# Mutation of a minibinder against a Geminicoccus DUF892 protein

The target was a DUF892 family protein from Geminicoccus.

Target sequence: MPIHTLEDLYAQQLQDLFCGETQLCELVPTLRAAAGHKDLDKIFGDWIEQGLQRRHMLEQILGELGQETVASTASPIACIAQASEALIESIPEQDLRDAGLIAVAQRVTHYREAGYRALAPFAIFMKRKHDQHFIENSARESREAGEQLAQLATRTMHRAAAASYQMAG

Starting binder sequence: STAGMSPEQKKELEENKAKLRPLIAQLKSLLRAHEASPEPSIELQLRIADIMVEVARTIIRNKATPASVEKFEGKIKAL

Predicted starting complex, target first:
């Protein structure tokens, strides 16, 4: 679809985020199922609920712009999903697997935060205050999730390392 | 196909199938309700996600093959 206006570009960027959130709604249940640590399980549980709410809001905003949602097969989330599947298959020990899942999840939070932050100037310029609030909250929530995951990684790294040596000995 | 599987592998496969059958039946029921609704609720979608988590846990916990995981994920996307 040709992009001729700022509004067209805003809609295209919203469509990209909708596709990414849709792919995350498909991926995150698998991440949660593989998670061992209770705090990681809770983070992914929150992500499922937040992702569905974000998808709904993105669809509503696109509808207000007279635009449809678009399916896409090419996405950074698709690559992360493939890496996640390989990681789960290759790491049977739960503490070590959690360390890998946390690393993957941090990449997701950065993708989400960047995507929503990029939309804020569009919503501000177009004076779409409802959009702006949703977008800014979604970016903030994504950054906070990344901070939570970084803290969890720090708190759990010794267990992941110890699990590796315990299997050897 | 069960060709080339040991007796223990066949038993694990049948146990996995038995655990998955009620979850898949429940998932199908919820997905029919989802498709019947012009604007499905967030609550319904959360219930679907919970079942997807349980299916994935069953597959992972019982060391299901990558092919079975990929096949299941493909079925979910198709719905």
């Amino acid at each position: 679809m040709p992009i001729h206006t700022l509004e067209d570009l805003y809609a295209q960027q919203l469509q990209d985020l909708f596709c990414g959130e849709t792919q995350l709604c498909e991926l995150v249940p698998t991440l949660r199922a593989a998670a061992g640590h209770k705090d990681l399980d809770k983070i992914f549980g929150d992500w499922i609920e937040q992702g569905l709410q974000r998808r709904h809001m993105l669809e509503q905003i696109l509808g207000e712009l007279g635009q449809e949602t678009v399916a896409s097969t090419a996405s950074p989330i698709a690559c992360i999903a493939q890496a996640s599947e390989a990681l789960i298959e290759s790491i049977p020990e739960q503490d070590l697997r959690d360390a890998g899942l946390i690393a993957v999840a941090q990449r997701v939070t950065h993708y989400r935060e960047a995507g929503y932050r990029a939309l804020a100037p569009f919503a501000i310029f177009m004076k779409r205050k409802h959009d702006q609030h949703f977008i800014e909250n979604s970016a903030r929530e994504s950054r906070e999730a990344g901070e939570q995951l970084a803290q969890l990684a720090t708190r759990t790294m010794h267990r992941a390392a110890a699990a590796s040596y315990q299997m050897a000995g | 196909s069960t060709a080339g599987m040991s007796p223990e592998q066949k038993k694990e496969l049948e146990e996995n199938k038995a655990k998955l059958r009620p979850l898949i039946a429940q998932l199908k029921s919820l997905l029919r309700a989802h498709e019947a609704s012009p604007e499905p609720s967030i609550e319904l979608q959360l219930r679907i996600a919970d079942i997807m988590v349980e299916v994935a846990r069953t597959i992972i916990r019982n060391k299901a093959t990558p092919a079975s995981v990929e096949k299941f994920e493909g079925k979910i996307k198709a719905l």

All structures and effects on binding reported here came from computation, not experiment.

Step 1. The starting binder, serving as the reference, was mutated from A to D at position 25, K to L at 28 and E to F at 35. None of these first-helix residues had steadily touched the target. With the mutations present, the binder's hold was predicted to loosen, and they were dropped. No reliable bound structure emerged, so the cause could not be traced.

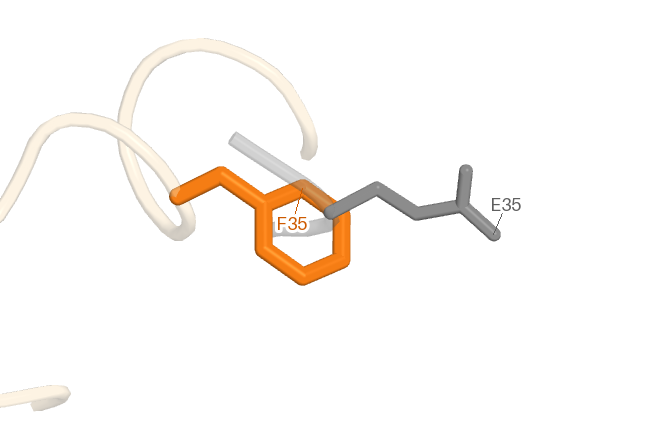
E to F at binder position 35 is overlaid on the reference pose (old side chain gray, new orange), with no target residue, blue in close-ups, near enough to draw. These views use one predicted model apiece and draw its polar contacts as dashes; only those that persist from model to model count as bonds in the text.

Step 2. The mutations were E to K at positions 12 and 43 and D to N at 50. Only D50 had reached the target, grazing its R32. The variant improved predicted binding and became the reference. None of the new residues made steady contact, and binder L46 lost its packing against target E49. The contacts did not explain the gain, although a more positive binder may have suited the acidic target surface.

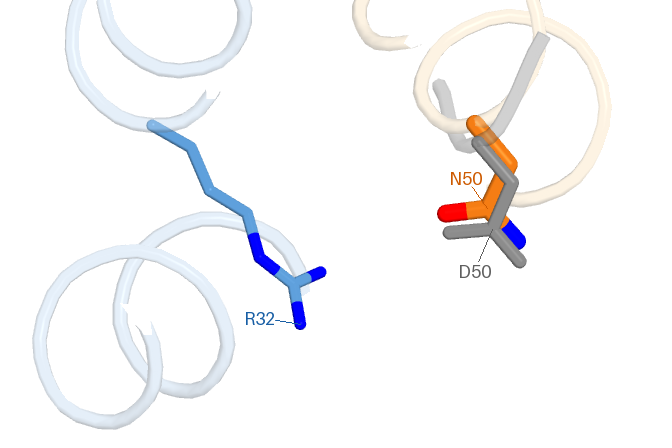
D to N at binder position 50 is shown with target R32.

Step 3. Q was changed to L at position 45, V to D at 53 and K to R at 71. Q45 had lain against target L52 and hydrogen-bonded to R55, V53 had rested on target P29, R32 and A33, and K71 had brushed target M167. The resulting binder fell far below the reference in predicted binding and was discarded. Its placement was uncertain. Burying a charge at position 53 was a plausible cause, though not an isolated one.

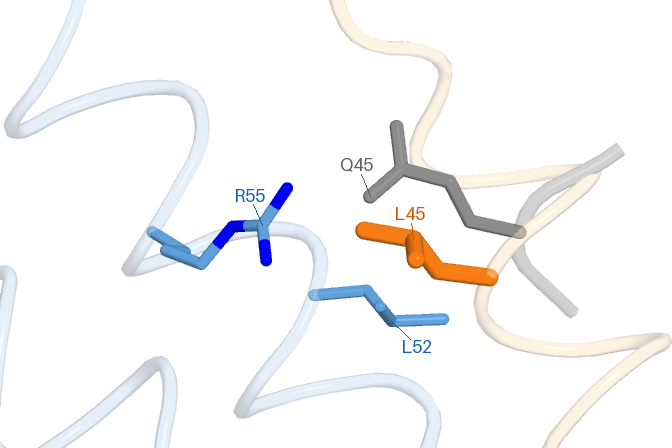
Q to L at binder position 45 is overlaid on the reference pose beside target L52 and R55.

Step 4. The sole mutation was K to L at position 28, where the lysine had no steady target contact. With leucine present, the binder's hold was predicted to tighten greatly, and this became the reference. L28 packed against target E26, binder R32 formed a salt bridge with that glutamate, and binder E35 came near it despite their like charges. Leucine probably covered the nonpolar stem of E26 and helped seat the first helix.

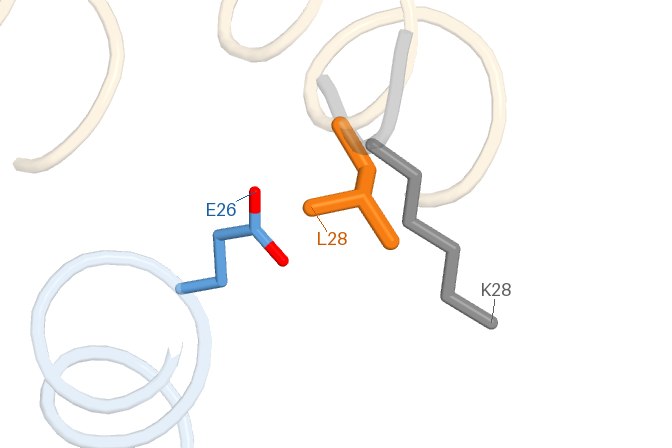
K to L at binder position 28 is shown with target E26, the old binder overlaid on the new pose.

Step 5. E was changed to F at position 35. The glutamate had sat near target E26, lain against target R55 and hydrogen-bonded to it through the backbone. The variant sharply reduced predicted binding and was dropped. No dependable pose was found. Removing a like-charge pairing might have been expected to help, and the contacts left the loss unexplained.

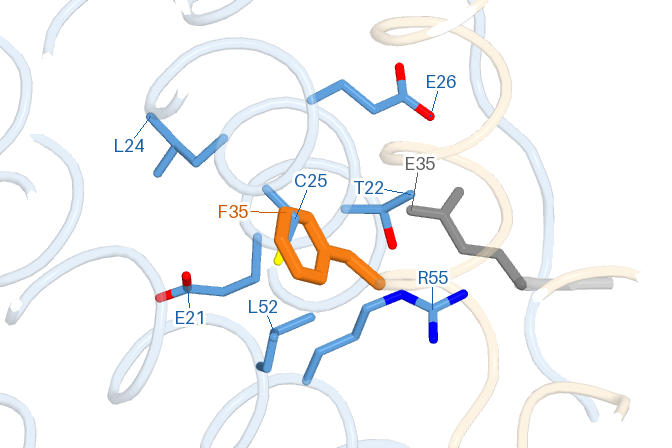
E to F at binder position 35 is overlaid on the reference pose near target T22, C25, E26, L52 and R55.

Step 6. The mutations were A to G at position 56, R to M at 57 and R to D at 61. A56 had grazed target A33, and R61 had hydrogen-bonded to the backbone of target A35. R57 had rested on target A33 and, despite nearby target R32, formed a salt bridge with D41. With these in place, the binder was predicted to underperform the reference badly and was rejected. It could not be placed reliably, possibly because methionine cannot form the salt bridge and glycine destabilizes helices.

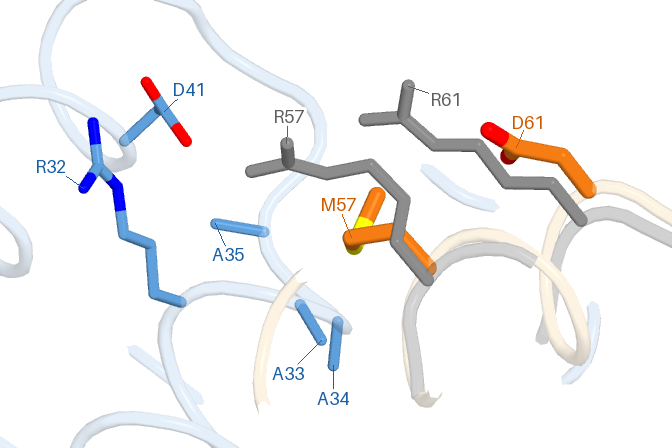
R to M at binder position 57 and R to D at 61 are overlaid on the reference pose near target A33, A35 and D41.

Step 7. P was changed to R at position 40, R to Y at 57 and I to Q at 60. P40, in a loop, had brushed target E59, R57 had paired with target D41, and I60 had covered target A33, A34 and I88. Given these mutations, the modelled hold loosened greatly, and the reference stood. The binding mode was unresolved. Losing the charge pair or putting a polar amide on a hydrophobic patch could have been responsible.

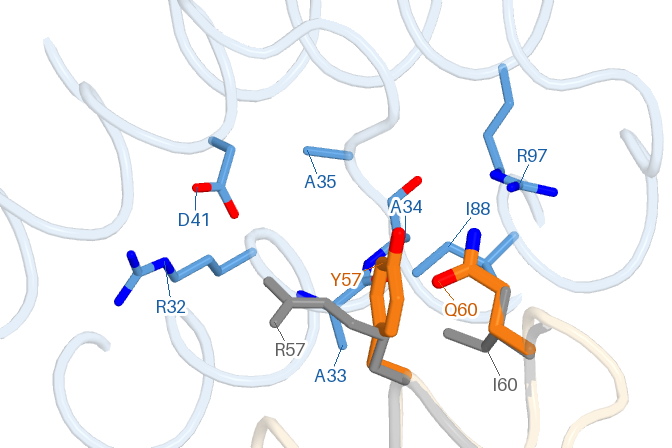
R to Y at binder position 57 and I to Q at 60 are overlaid on the reference pose near target A33, A34, D41 and I88.

Step 8. R was changed to K at position 57 alone, replacing the arginine that lay across target A33 and paired with D41. The effect on predicted binding was a large reduction, and the arginine was retained. No trustworthy complex was obtained. Positive charge was apparently insufficient, suggesting that the site needed the reach and multiple hydrogen-bond donors of arginine.

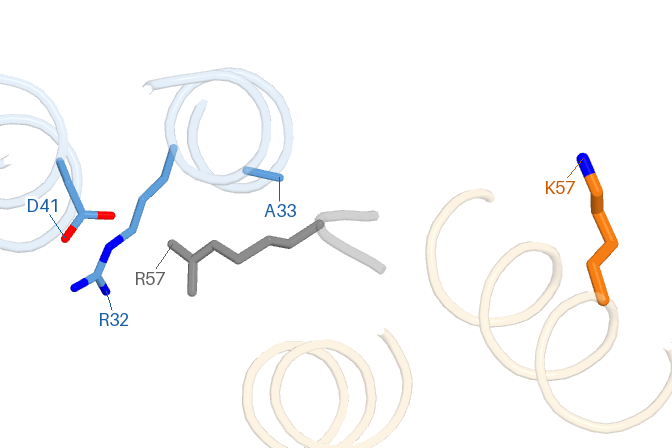
R to K at binder position 57 is overlaid on the reference pose with target R32, A33 and D41.

Step 9. The mutations were Q to M at position 45, V to D at 53 and A to Y at 56. Q45 had touched target L52, V53 had sat on target P29, R32 and A33, and A56 had just reached target A33. So modified, the binder trailed the reference widely in predicted binding and was set aside. Its pose was undetermined. As in step 3, aspartate at 53 was suspect, but tyrosine may also have been too bulky.

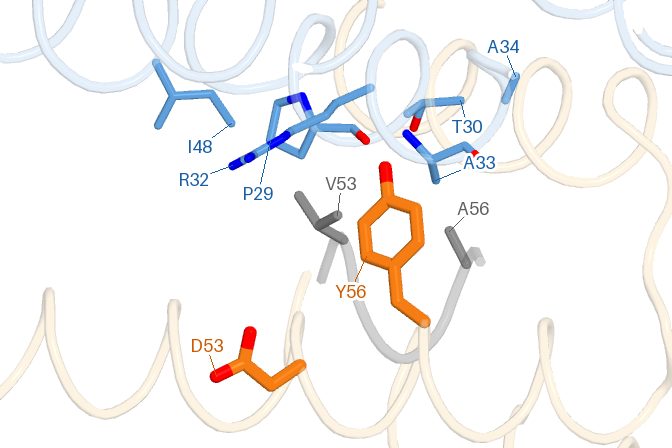
V to D at binder position 53 and A to Y at 56 are overlaid on the reference pose near target P29, R32 and A33.

Step 10. K was changed to E at position 19, L to K at 28 and E to F at 35. K19 had made no steady contact, L28 had rested on target E26, and E35 on target R55. With this set present, the hold was expected to loosen markedly, and the set was dropped. No credible pose remained. The variant both reversed step 4 and repeated step 5, and either might have sufficed.

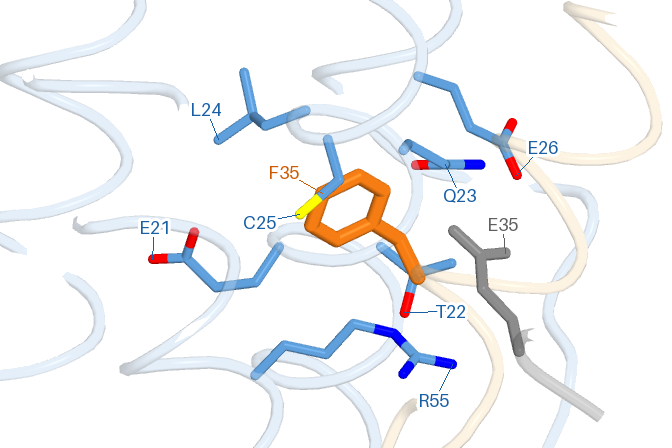
E to F at binder position 35 is overlaid on the reference pose near target T22, C25, E26 and R55.

Step 11. The mutations were L to I at position 28, A to V at 56 and R to Q at 61. The old residues had contacted, respectively, target E26, A33 (lightly) and the A35 backbone. The variant greatly reduced predicted binding and was rejected. Its contacts could not be established. Isoleucine and valine branch next to the backbone and may have fitted these helical sites poorly.

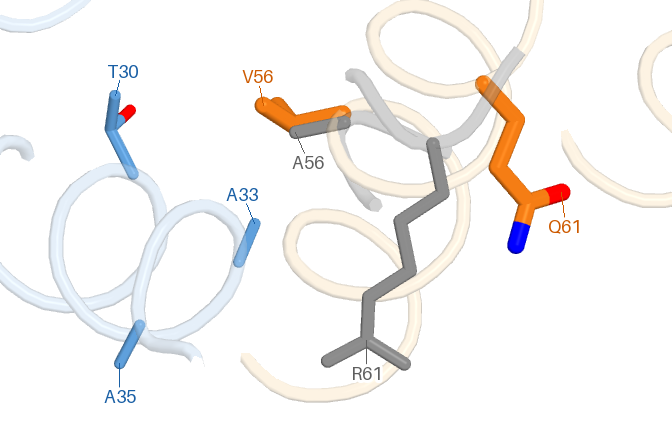
A to V at binder position 56 and R to Q at 61 are shown with target T30, A33 and A35.

Step 12. L was changed to Y at position 28, R to I at 32 and R to H at 61. L28 and binder R32 had both engaged target E26, and R61 the target A35 backbone. With these in place, the binder roughly matched the reference in predicted binding and was not adopted. Y28 packed against target C25 and E26 and hydrogen-bonded to the T22 backbone. I32 met target R55, binder L31 met target L52, and H61 bonded to the target A33 backbone. New contacts may have offset the lost salt bridge.

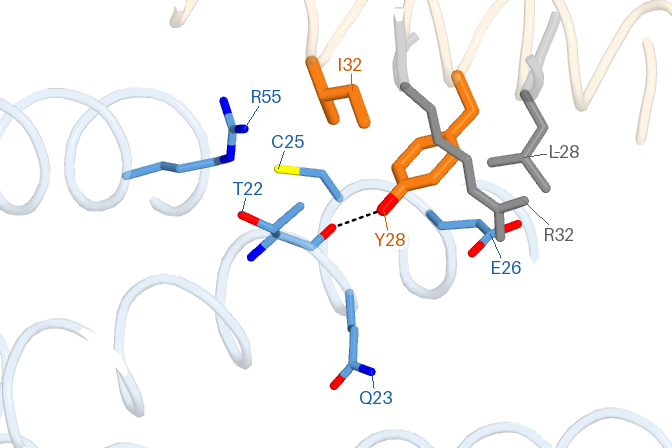
L to Y at binder position 28 and R to I at 32 are shown with target T22, C25, E26 and R55.

Step 13. The mutations were L to A at position 31, R to N at 32 and E to Y at 35. L31 and binder R32 had contacted target E26, and E35 had lain on target R55. With the mutations present, the predicted hold stayed about the same, and the reference was kept. A31 lost contact and N32 only grazed target E26. Y35, however, lay against target F18, R55 and E59, hydrogen-bonding to E59, while binder Q45 bonded to target R55. Gains and losses apparently balanced.

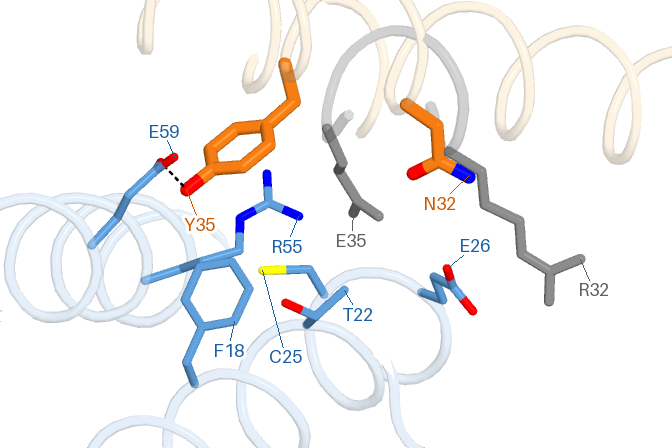
E to Y at binder position 35 and R to N at 32 are shown with target F18, E26, R55 and E59.

Step 14. L was changed to I at position 46, where the leucine had packed against target E49 and L52. This variant cut predicted binding severely and was discarded. No reliable pose was found. Since the residues are isomers, shape was the likely cause, with branching near the backbone disturbing the helix or its fit.

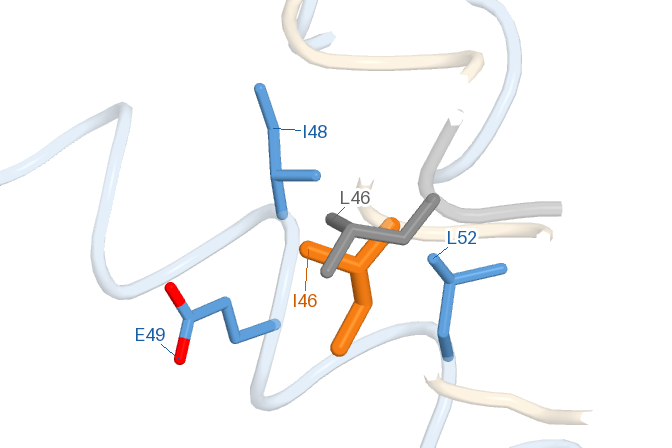
L to I at binder position 46 is shown with target I48, E49 and L52.

Step 15. The mutations were L to V at position 28, R to L at 32 and A to H at 49. L28 and binder R32 had engaged target E26, and A49 had skimmed target P29 and I48. Carrying these, the binder was predicted to fall far short of the reference and was dropped. Its placement was unclear. Histidine may have crowded the interface, or valine been too short for target E26.

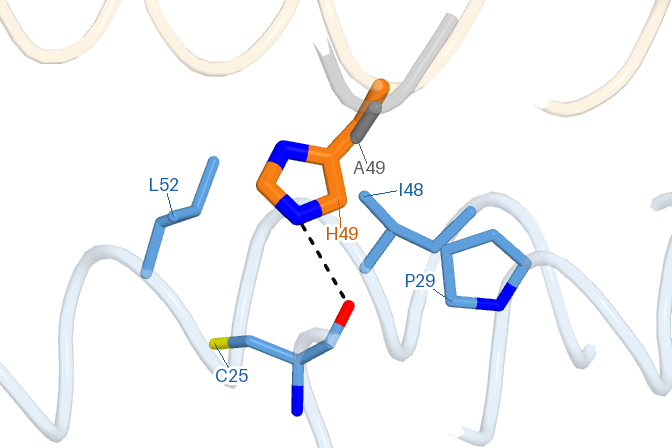
A to H at binder position 49 is shown with target C25, P29, I48 and L52.

Step 16. P was changed to V at position 22, E to F at 35 and L to K at 44. P22 and L44 had no steady target contacts, whereas E35 had lain on target R55 near E26. With these present, the hold was predicted to tighten, and the variant became the reference. F35 packed against target T22, C25, L52 and R55, binder I42 contacted target L52, and R61 lost its hydrogen bond. V22 and K44 stayed clear of the target. Because F35 alone had fared poorly, they probably helped indirectly, perhaps by removing a proline from the first helix.

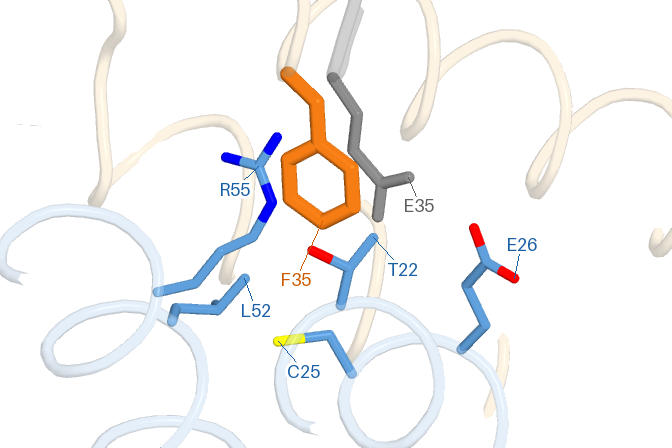
E to F at binder position 35 is shown with target T22, C25, E26, L52 and R55.

Step 17. The mutations were F to G at position 35, Q to L at 45 and L to R at 46. All had touched target L52, with F35 also covering target T22, C25 and R55, and L46 reaching target E49. The variant did essentially nothing to predicted binding, and the reference stood. G35 made only a backbone hydrogen bond to target R55. L45 and R46 lay against target L52, R46 formed a salt bridge with target E49, and binder L31 met target E26. These contacts may have compensated for the missing ring.

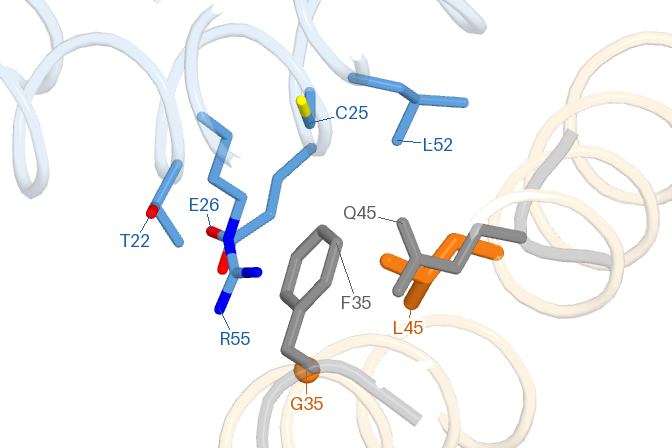
F to G at binder position 35 and Q to L at 45 are shown with target T22, C25, L52 and R55.

The best design came from step 16 and retained the mutations of steps 2 and 4. It had a confidently modelled interface and far better predicted binding than the starting binder.

Final binder sequence: STAGMSPEQKKKLEENKAKLRVLIAQLLSLLRAHFASPEPSIKKQLRIANIMVEVARTIIRNKATPASVEKFEGKIKAL

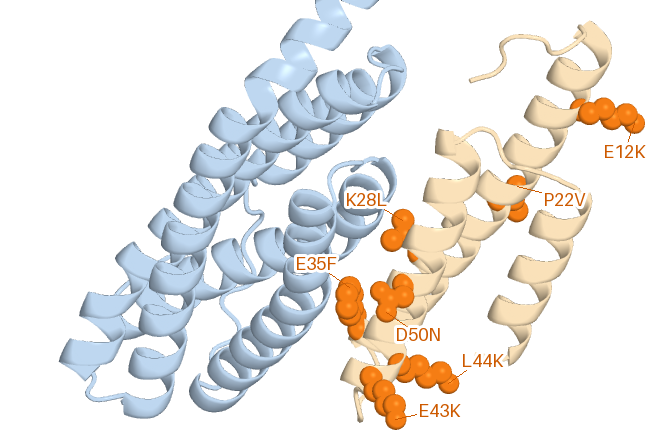
The final complex is shown with the target pale blue, the binder pale orange and side chains differing from the start as orange spheres.

Against this target, the predictions favored a largely hydrophobic second helix. Binder I42, Q45 and L46 gathered around target L52, M52 and V53 covered target P29, and I60 covered target A33, A34 and I88. Position 57 called specifically for arginine, paired with target D41. On the first helix, leucine at 28 against target E26 gave the clearest gain, accompanied by a salt bridge from binder R32 that was dispensable in some combinations. Phenylalanine at 35 suited the patch around target C25 and L52, but featured in a gain only alongside V22 and K44.

The predictions disfavored lysine at binder positions 28 and 57 and isoleucine at 46, where arginine was tolerated in combination. On the weaker evidence of grouped mutations, they also argued against aspartate at 53, a polar residue at 60, isoleucine or valine at 28, and replacing the small alanines at 49 and 56.